# Editing an antibody Fv against a NIPSNAP family protein

Target, a NIPSNAP family protein from an Oscillospiraceae bacterium: MMYEVRIYRAKEGKFDKICNRFSDGTLRIFEKLNIEVTDFWIDKNKGVLVYVCKFDDIADQAKKWGLFSGDPEWKDLKMKSEENGPLLESIESFNMERAPFFNSK

Starting Fv, with heavy and light chains each numbered sequentially: VH: QVQLVQSGAEVKKPGASVKVSCKASGYTFTNYYMHWVRQAPGQGLEWMGWINPSNGETNYTQMFQGRVTMTRDTSISTAYMEVSRLRSDDTAVYYCARDLDPSGYDHSLDVWGKGTTVTVSS VL: QSALTQPPSASGSPGQSVTISCTGTSSDDGIGYSFSWYQQHPGKAPKLMIYEDSRRPSGVPDRFSGSKSGNTASLTVSGLQAEDEADYYCSSNADAYSLVFGGGTKLTVL

Folding the sequences together gives this model.
Amino acid sequence: MMYEVRIYRAKEGKFDKICNRFSDGTLRIFEKLNIEVTDFWIDKNKGVLVYVCKFDDIADQAKKWGLFSGDPEWKDLKMKSEENGPLLESIESFNMERAPFFNSK
Amino acid sequence: QVQLVQSGAEVKKPGASVKVSCKASGYTFTNYYMHWVRQAPGQGLEWMGWINPSNGETNYTQMFQGRVTMTRDTSISTAYMEVSRLRSDDTAVYYCARDLDPSGYDHSLDVWGKGTTVTVSS
Amino acid sequence: QSALTQPPSASGSPGQSVTISCTGTSSDDGIGYSFSWYQQHPGKAPKLMIYEDSRRPSGVPDRFSGSKSGNTASLTVSGLQAEDEADYYCSSNADAYSLVFGGGTKLTVL
């Protein structure tokens, strides 16, 4: 069992658009592809969103991101949402495990 | 102006190593993956791998596993690619190229260095 | 895609249109990875012409267009000009994290 945290930093003026892309399509596409999101947070003032995905292992992670990047619905959503320019300044990613010193609720 | 400036041409003997540098300017170096692509004389483009400058993570094509090392120095916005145990068929132009997609899973190389010629001769 | 197949050459007269194909080996069972296209003049670095199957970077004229049908990508160059004479490479994912290039197509303008 492994986790991946993803940190998105929006380009100036694009934060609402990236949030809408998640709510209008990306999260449903994750569900379609069995990409489990365990947690999702935002900081509107800094234009940052953070979410955590759960995978069985590295091979499962690679397979599911491959399926996502090649998904026709995602490709169409990305193209339409970015027709007036890219939405993101950066994406950071870290593979993680649950900390043994903390029990989540 | 987004720019990638590579180190100068190198002449090496078989068995040696070469380290090519690629200095980025005009953009936030750590926000974009950096790829390395080589081209032997008269041949096509051959992808070697990428480095994520934000965390140092690398991914190499299987052909170069164990012979290539990609590193970076974020304080000077510079990526490095080193090939060890050079052979004559490693003679090529080596390019660094920036990936415009921040995800690391959908690759489009929008900015290229001018290339570094590495000649391996006995 | 484990390999990308391009014709080794293509040609057309000034003002005509030419289409260059790029076909992947579909071992990925219908994964629809995007294709990109690069132009390379002799002695120069490649230049991105098309990404995400059909998008043009800023500064690439609209007479360059990309499309994809199944696992075959196409680059169409309309209104051919002498400066379009170059090598053209497609690329796509070899797997979730890796890239592969086609063998290249030398485009000759009359």

All structures and changes in binding described here were predicted by computation, not measured.

## Design 1: arginine in place of heavy Asn31, tryptophan in place of heavy Tyr105, leucine in place of light Ala96

Predicted binding was greatly reduced relative to the parent, here the starting Fv. Heavy Asn31 had hydrogen-bonded to the backbone of target Glu89, heavy Tyr105 had bonded to target Glu4 and rested against Trp65, and light Ala96 had touched target Ala62. Every replacement was larger, so crowding was plausible, but the new complex was too uncertain to show it.

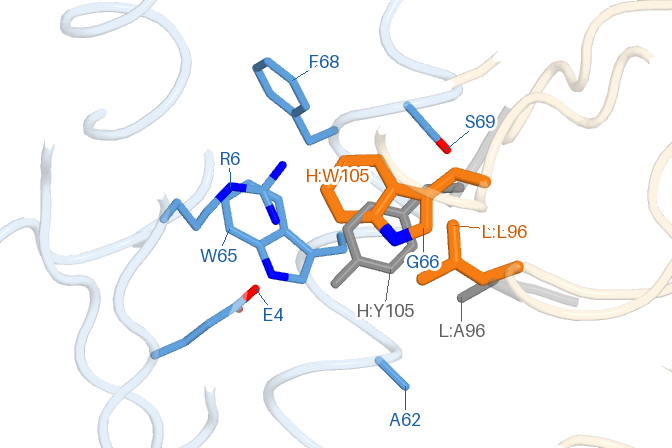
Tryptophan at heavy 105 and leucine at light 96, with old side chains gray, new ones orange, and target residues, including Ala62 and Trp65, blue. Each close-up shows one of several predicted models, with close polar atoms joined by dashes; the description keeps to bonds found in a majority of the models.

## Design 2: phenylalanine in place of light Tyr33, glutamate in place of light Asp53, aspartate in place of light Ser54

These edits were predicted to impair binding severely. In the parent, light Tyr33 lay against target Gly66, light Asp53 formed a salt bridge with target Lys75, and light Ser54 grazed target Met79. No reliable placement of the antibody emerged, leaving the cause unresolved.

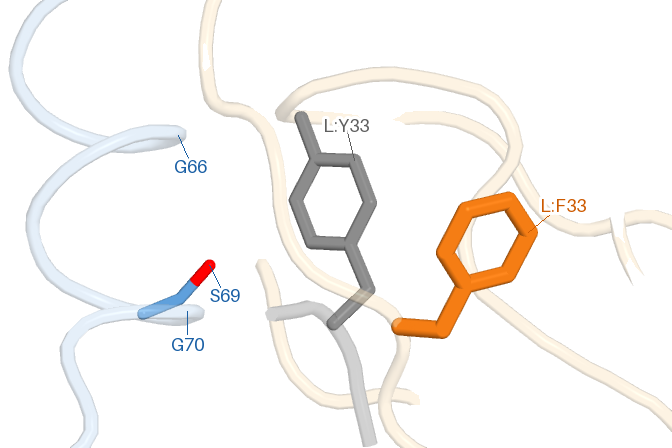
Phenylalanine in place of light Tyr33, with target Gly66, Ser69 and Gly70.

## Design 3: isoleucine in place of heavy Pro102, asparagine in place of light Ser34, phenylalanine in place of light Tyr97

Predicted binding improved, and this design became the parent. Heavy Ile102 kept proline's contacts with target Ser90 and Ile91 and also reached Leu88, a natural partner for a branched hydrophobic side chain. Where serine had only brushed target Lys75, the longer amide of light Asn34 hydrogen-bonded to it and to the backbone of target Ser69. Light Phe97 stayed against target Ala62 and added Gln61.

Together these gains apparently outweighed the losses, which included the salt bridge from heavy Asp106 to target Lys78.

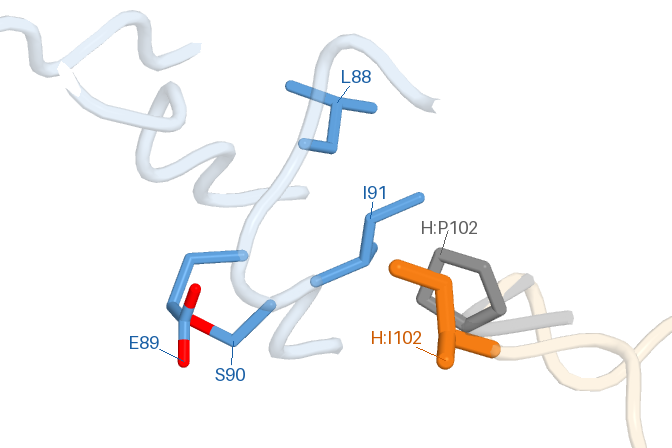
Isoleucine in place of heavy Pro102, with target Leu88, Ser90 and Ile91.

## Design 4: asparagine in place of heavy Asp101, threonine in place of light Gly32, leucine in place of light Tyr33

Predicted binding fell sharply. The old contacts were faint: heavy Asp101 with target Lys78, and both light residues with the target helix around Gly66. The antibody now sat differently, with light Thr32 against target Ser93 and neither other new residue holding a contact. Replacing glycine with a branched residue may have disturbed the loop's fit.

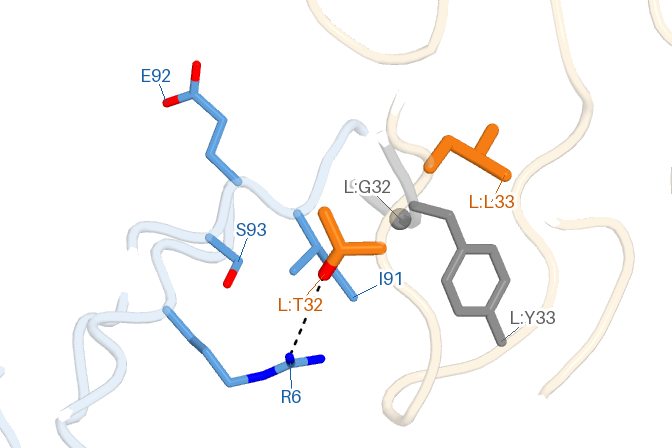
Threonine at light 32 and leucine at light 33, with target Arg6 and Ser93 and the parent overlaid on the new pose.

## Design 5: tryptophan in place of heavy Tyr105, lysine in place of light Glu52, serine in place of light Asp53

This combination was predicted to impair binding greatly, and it gave no dependable complex. Light Glu52 and Asp53 had formed salt bridges with target Lys78 and Lys75, respectively, which neither replacement could do. Tryptophan may also have been too bulky for heavy Tyr105's site against target Arg6 and Trp65.

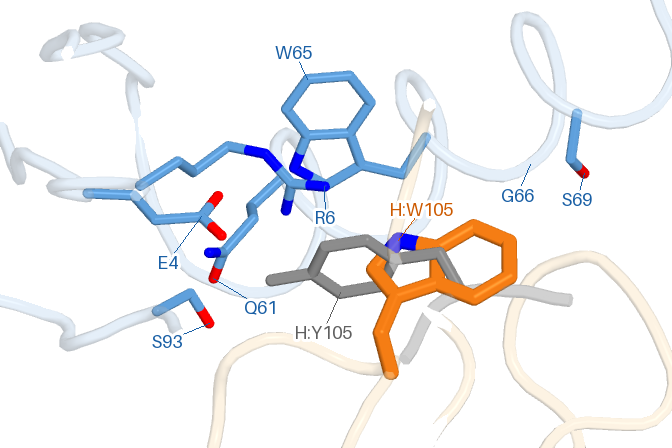
Tryptophan in place of heavy Tyr105, with target Glu4, Arg6 and Trp65.

## Design 6: histidine in place of heavy Asn31, tryptophan in place of light Asp28, glycine in place of light Ala96

Predicted binding was essentially unchanged, so the parent stayed. Heavy His31 preserved asparagine's hydrogen bonds to target Glu89 and added packing on Glu89 and Ser90. Light Trp28 merely skimmed target Leu67, as aspartate had skimmed Lys63. Light Gly96 traded packing on target Ala62 for a bond between their backbones.

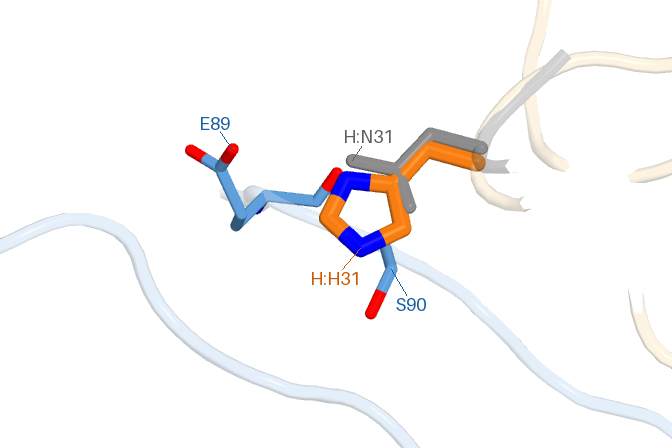
Histidine in place of heavy Asn31, with target Glu89 and Ser90.

## Design 7: arginine in place of heavy Ile102, tryptophan in place of heavy Ser103, glutamine in place of heavy Tyr105

A large drop in predicted binding followed, with no trustworthy pose. The edits put a charge where isoleucine had met target Leu88 and Ile91, added bulk where the heavy backbone had bonded to target Arg6, and removed the ring lying against target Trp65. Any of these could have been responsible.

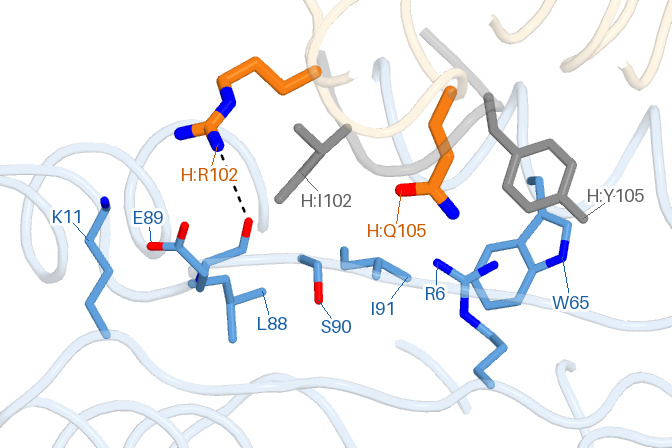
Arginine at heavy 102 and glutamine at heavy 105, with target Trp65, Leu88 and Ile91.

## Design 8: glycine in place of heavy Ser103, lysine in place of heavy Tyr105, tyrosine in place of light Asp95

Predicted binding was much reduced, and the antibody could not be placed with confidence. Lysine may have been repelled by target Arg6, against which heavy Tyr105 had rested. Glycine could have loosened the heavy backbone that bonded to the same arginine. Light Asp95 had only grazed target Ala62.

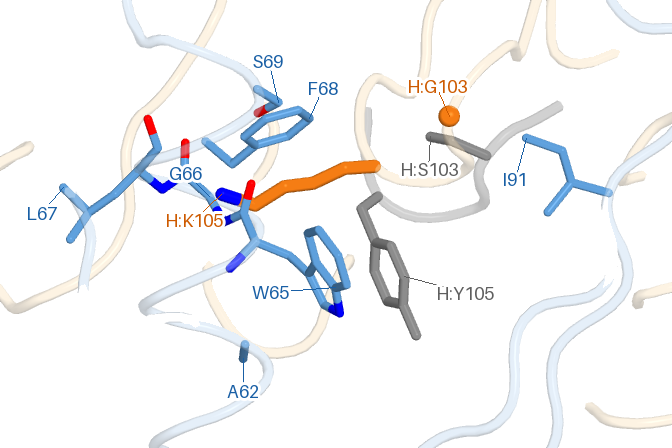
Lysine at heavy 105 and glycine at heavy 103, overlaid on the parent's pose, with target Trp65, Phe68 and Ile91.

## Design 9: asparagine in place of heavy Ser54, arginine in place of heavy Glu57, tyrosine in place of light Asn93

These edits were predicted to improve binding and were carried forward. None of the old residues had a stable target contact. Heavy Asn54 now hydrogen-bonded to and packed against target Glu92, while heavy Arg57 brushed target Gln61 and Asn95. Light Tyr93 lay on target Gly66 and bonded to its backbone, which glycine leaves accessible to a large ring.

New hydrogen bonds also joined heavy Asn55 to target Ser93, heavy Tyr105 to target Ser69, and light Ala96 to target Ala62. The benefit probably came from extending the interface through previously idle positions.

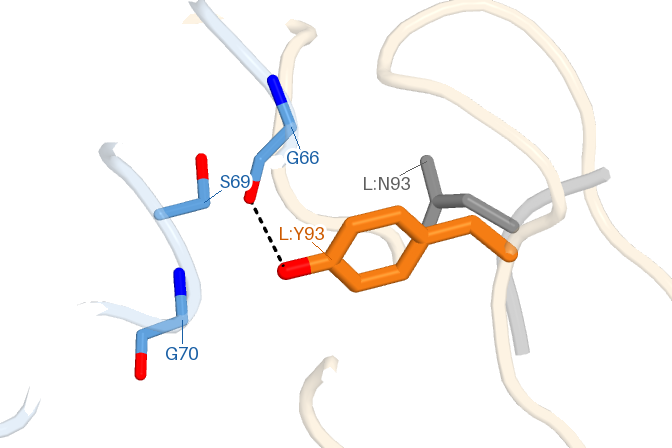
Tyrosine in place of light Asn93, with target Gly66, Ser69 and Gly70.

## Design 10: tyrosine in place of heavy Arg57, lysine in place of heavy Ile102, lysine in place of light Asn34

Predicted binding dropped steeply. Without a credible new pose, the old contacts suggested two problems. Heavy Lys102 brought charge to a site facing hydrophobic target Leu88 and Ile91, and light Lys34 replaced a hydrogen-bond partner of target Lys75 with a like charge. Heavy Arg57 had been peripheral.

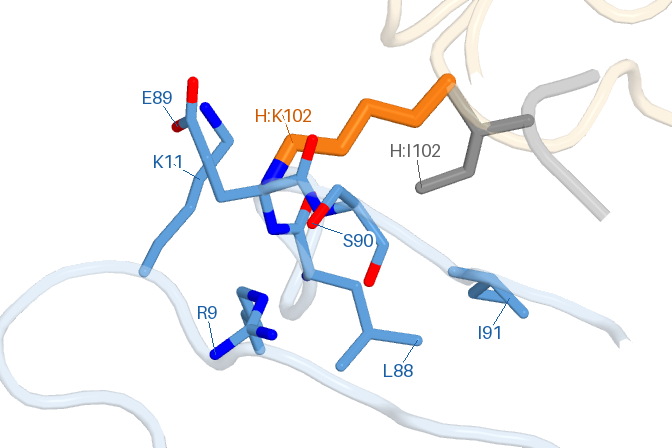
Lysine in place of heavy Ile102, overlaid on the parent's pose, with target Leu88 and Ile91.

## Design 11: isoleucine in place of heavy Arg57

Predicted binding stayed about level, and the edit was not kept. Arginine's glancing contacts with target Gln61 and Asn95 disappeared, as did the bond from heavy Asn55 to the backbone of target Ser93. This suggested that neither the arginine nor that bond was essential to design 9's gain.

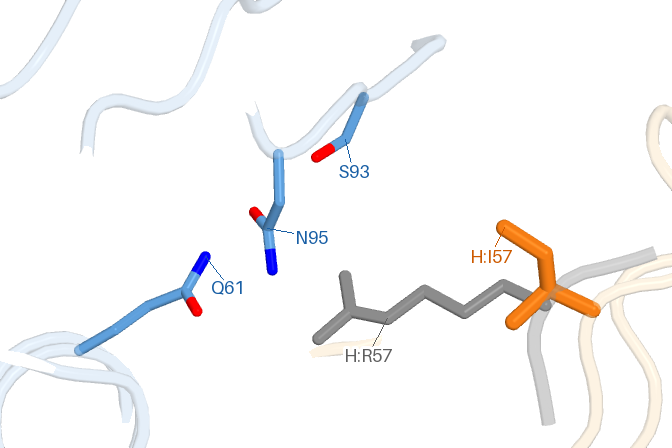
Isoleucine in place of heavy Arg57, with target Gln61, Ser93 and Asn95.

## Design 12: methionine in place of heavy Asn55, histidine in place of light Tyr33, threonine in place of light Asp95

No appreciable change in binding was predicted, and the parent was retained. Heavy Met55 lost the bond to target Ser93, and light Thr95 lost the contact with target Ala62. Light His33 rested on target Gly70 instead of Gly66, suggesting that another polar ring could serve along this helix.

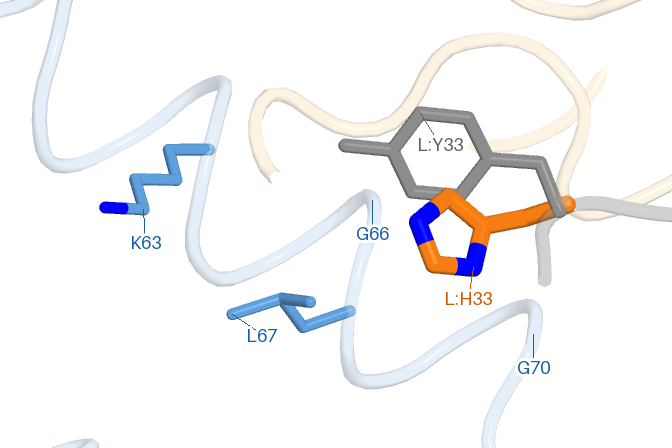
Histidine in place of light Tyr33, with target Gly66 and Gly70.

## Design 13: lysine in place of heavy Asn54, threonine in place of heavy Ser103, glutamate in place of heavy Asp106

Predicted binding was reduced. Heavy Lys54 still touched target Glu92 but lost the hydrogen bond and, despite its opposite charge, formed no salt bridge. Heavy Thr103 packed more closely on target Ile91, and heavy Glu106 exchanged packing on target Ser69 for a hydrogen bond. The loss at target Glu92 may have outweighed these gains.

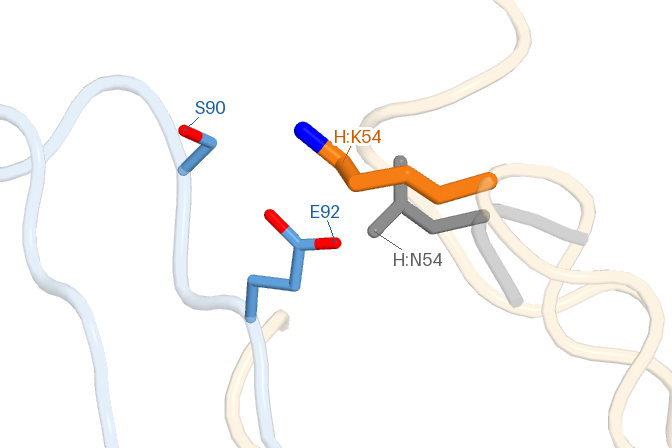
Lysine in place of heavy Asn54, with target Ser90 and Glu92.

## Design 14: alanine in place of heavy Ser108

This single edit was predicted to improve binding and gave the new parent. Neither serine nor alanine had a steady target contact, so the effect was presumably indirect, perhaps through the shape of heavy CDR3. Elsewhere, light Asp29 gained a salt bridge to target Lys63, while target Lys78 lost its bridge to heavy Asp101 and came near the like charge of light Arg55. These mixed changes did not clearly explain the result.

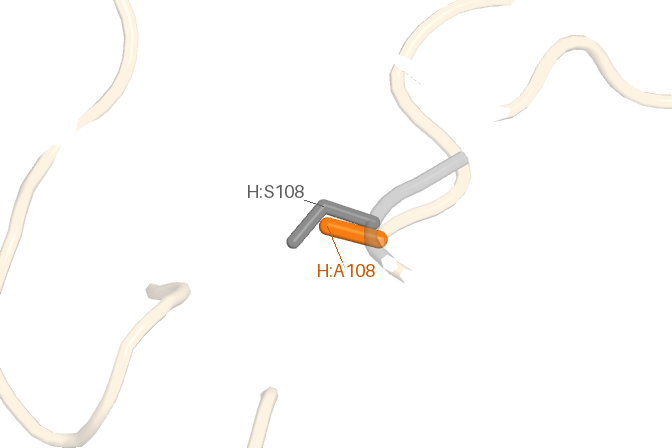
Alanine in place of heavy Ser108, with no target residue near enough to draw.

## Design 15: serine in place of heavy Asn55, aspartate in place of light Gly32, arginine in place of light Tyr93

The set was predicted to impair binding. Where glycine had only skimmed the helix, light Asp32 made a salt bridge to target Lys75 and a backbone bond to Gly70. Light Arg93 bonded to target Gly66 and Ser69 but gave up tyrosine's hold on Ala62, and heavy Ser55 lost a faint contact with target Ser93.

The antibody also shifted, costing heavy Asn31 a bond to target Glu89 and heavy Tyr105 its packing on target Arg6. Attractive local contacts seemed to come at the expense of the overall fit.

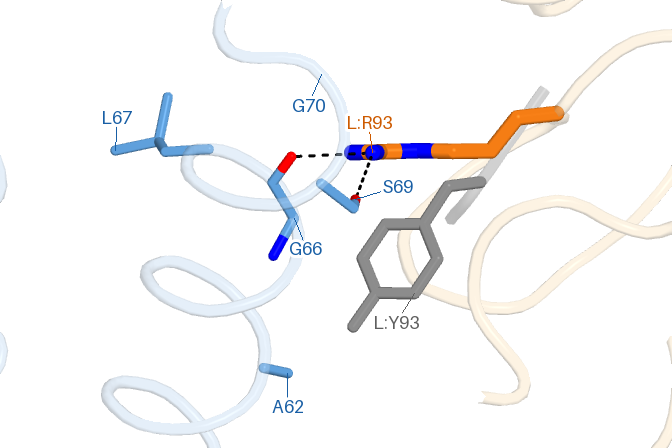
Arginine in place of light Tyr93, with target Ala62, Gly66 and Ser69.

## Design 16: lysine in place of heavy Tyr105, phenylalanine in place of light Tyr33, asparagine in place of light Glu52

Predicted binding was far weaker, and the complex was poorly defined. Heavy Tyr105 had nestled against target Arg6, Trp65 and Phe68, a site probably ill suited to lysine. Neutral light Asn52 could not keep the salt bridge to target Lys78. Light Tyr33, previously against target Gly66 and Leu67, lost its hydroxyl, with no separable effect.

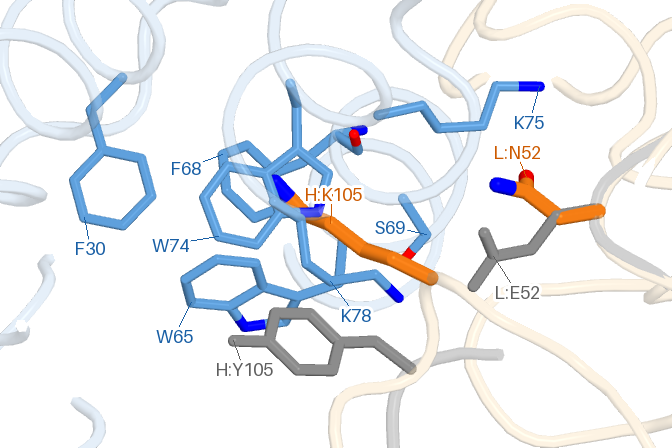
Lysine at heavy 105 and asparagine at light 52, overlaid on the parent's pose, with target Trp65, Phe68 and Lys78.

## Design 17: proline in place of heavy Ser103, tyrosine in place of light Arg55, methionine in place of light Tyr93

Binding was predicted to suffer badly. Heavy Pro103 lost the backbone bond to target Arg6, possibly because proline constrained the loop. Light Met93 lost tyrosine's contacts with target Ala62 and Gly66, although light Tyr55 still lay against target Met79. The antibody moved, breaking the bonds from heavy Asn31 to target Glu89 and from heavy Asn54 to target Glu92.

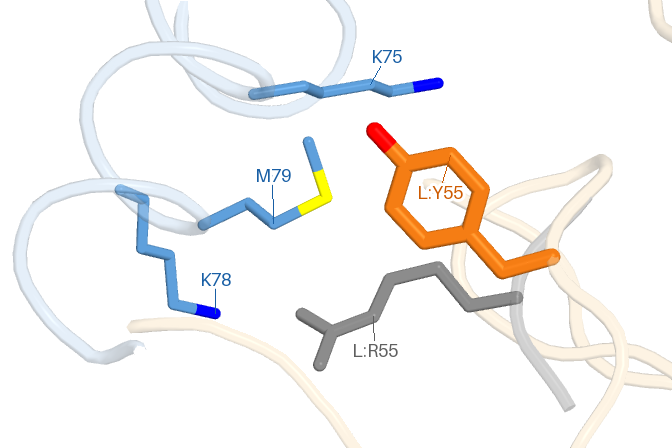
Tyrosine in place of light Arg55, with target Lys75, Lys78 and Met79.

## Design 18: serine in place of heavy Asn31, threonine in place of heavy Asp106, leucine in place of light Phe97

Predicted binding was strongly reduced. Heavy Ser31 lost the hydrogen bonds to target Glu89, and heavy Thr106 only grazed target Ser69, where aspartate had packed. Light Leu97 kept target Ala62 but lost Gln61 and Trp65. The replacements probably lacked the necessary reach, and gains elsewhere did not compensate.

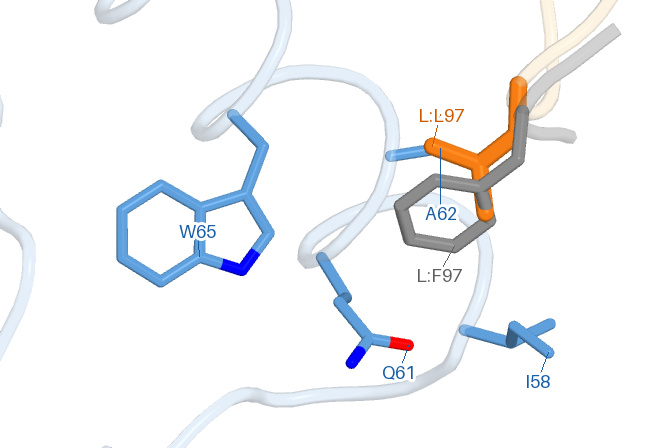
Leucine in place of light Phe97, with target Gln61, Ala62 and Trp65.

## The final design and what the predictions favored

Design 14 was the best overall, with predicted binding far better than that of the starting Fv. It carried heavy Asn54, Arg57, Ile102 and Ala108, together with light Asn34, Tyr93 and Phe97.

Final sequence: VH: QVQLVQSGAEVKKPGASVKVSCKASGYTFTNYYMHWVRQAPGQGLEWMGWINPNNGRTNYTQMFQGRVTMTRDTSISTAYMEVSRLRSDDTAVYYCARDLDISGYDHALDVWGKGTTVTVSS VL: QSALTQPPSASGSPGQSVTISCTGTSSDDGIGYNFSWYQQHPGKAPKLMIYEDSRRPSGVPDRFSGSKSGNTASLTVSGLQAEDEADYYCSSYADAFSLVFGGGTKLTVL

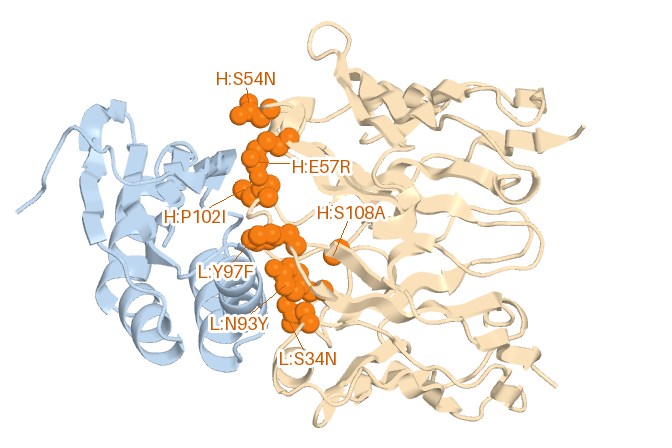
The whole final complex, with the target pale blue, the binder pale orange and side chains that differ from the start as orange spheres.

The predictions favored aromatic rings along the target helix from Gln61 to Ser69: heavy Tyr105 against target Trp65, Phe68 and nearby Arg6, light Tyr93 over target Gly66, and light Phe97 by target Ala62. The target strand from Leu88 to Glu92 suited hydrophobic heavy Ile102, flanked by hydrogen-bonding heavy Asn31 (or histidine) and Asn54. Target Lys63, Lys75 and Lys78 paired with acidic light Asp29, Asp53 and Glu52, respectively, with neutral light Asn34 also bonding to target Lys75. Alanine at heavy 108, which made no contact, was the only edit predicted to help in isolation.

The warnings came from combined edits, so individual blame remained uncertain. The predictions disfavored designs that replaced heavy Tyr105 or light Gly32, put positive charge at heavy 102, removed the acids facing the target's lysines, or gave up the rings at light 93 and 97.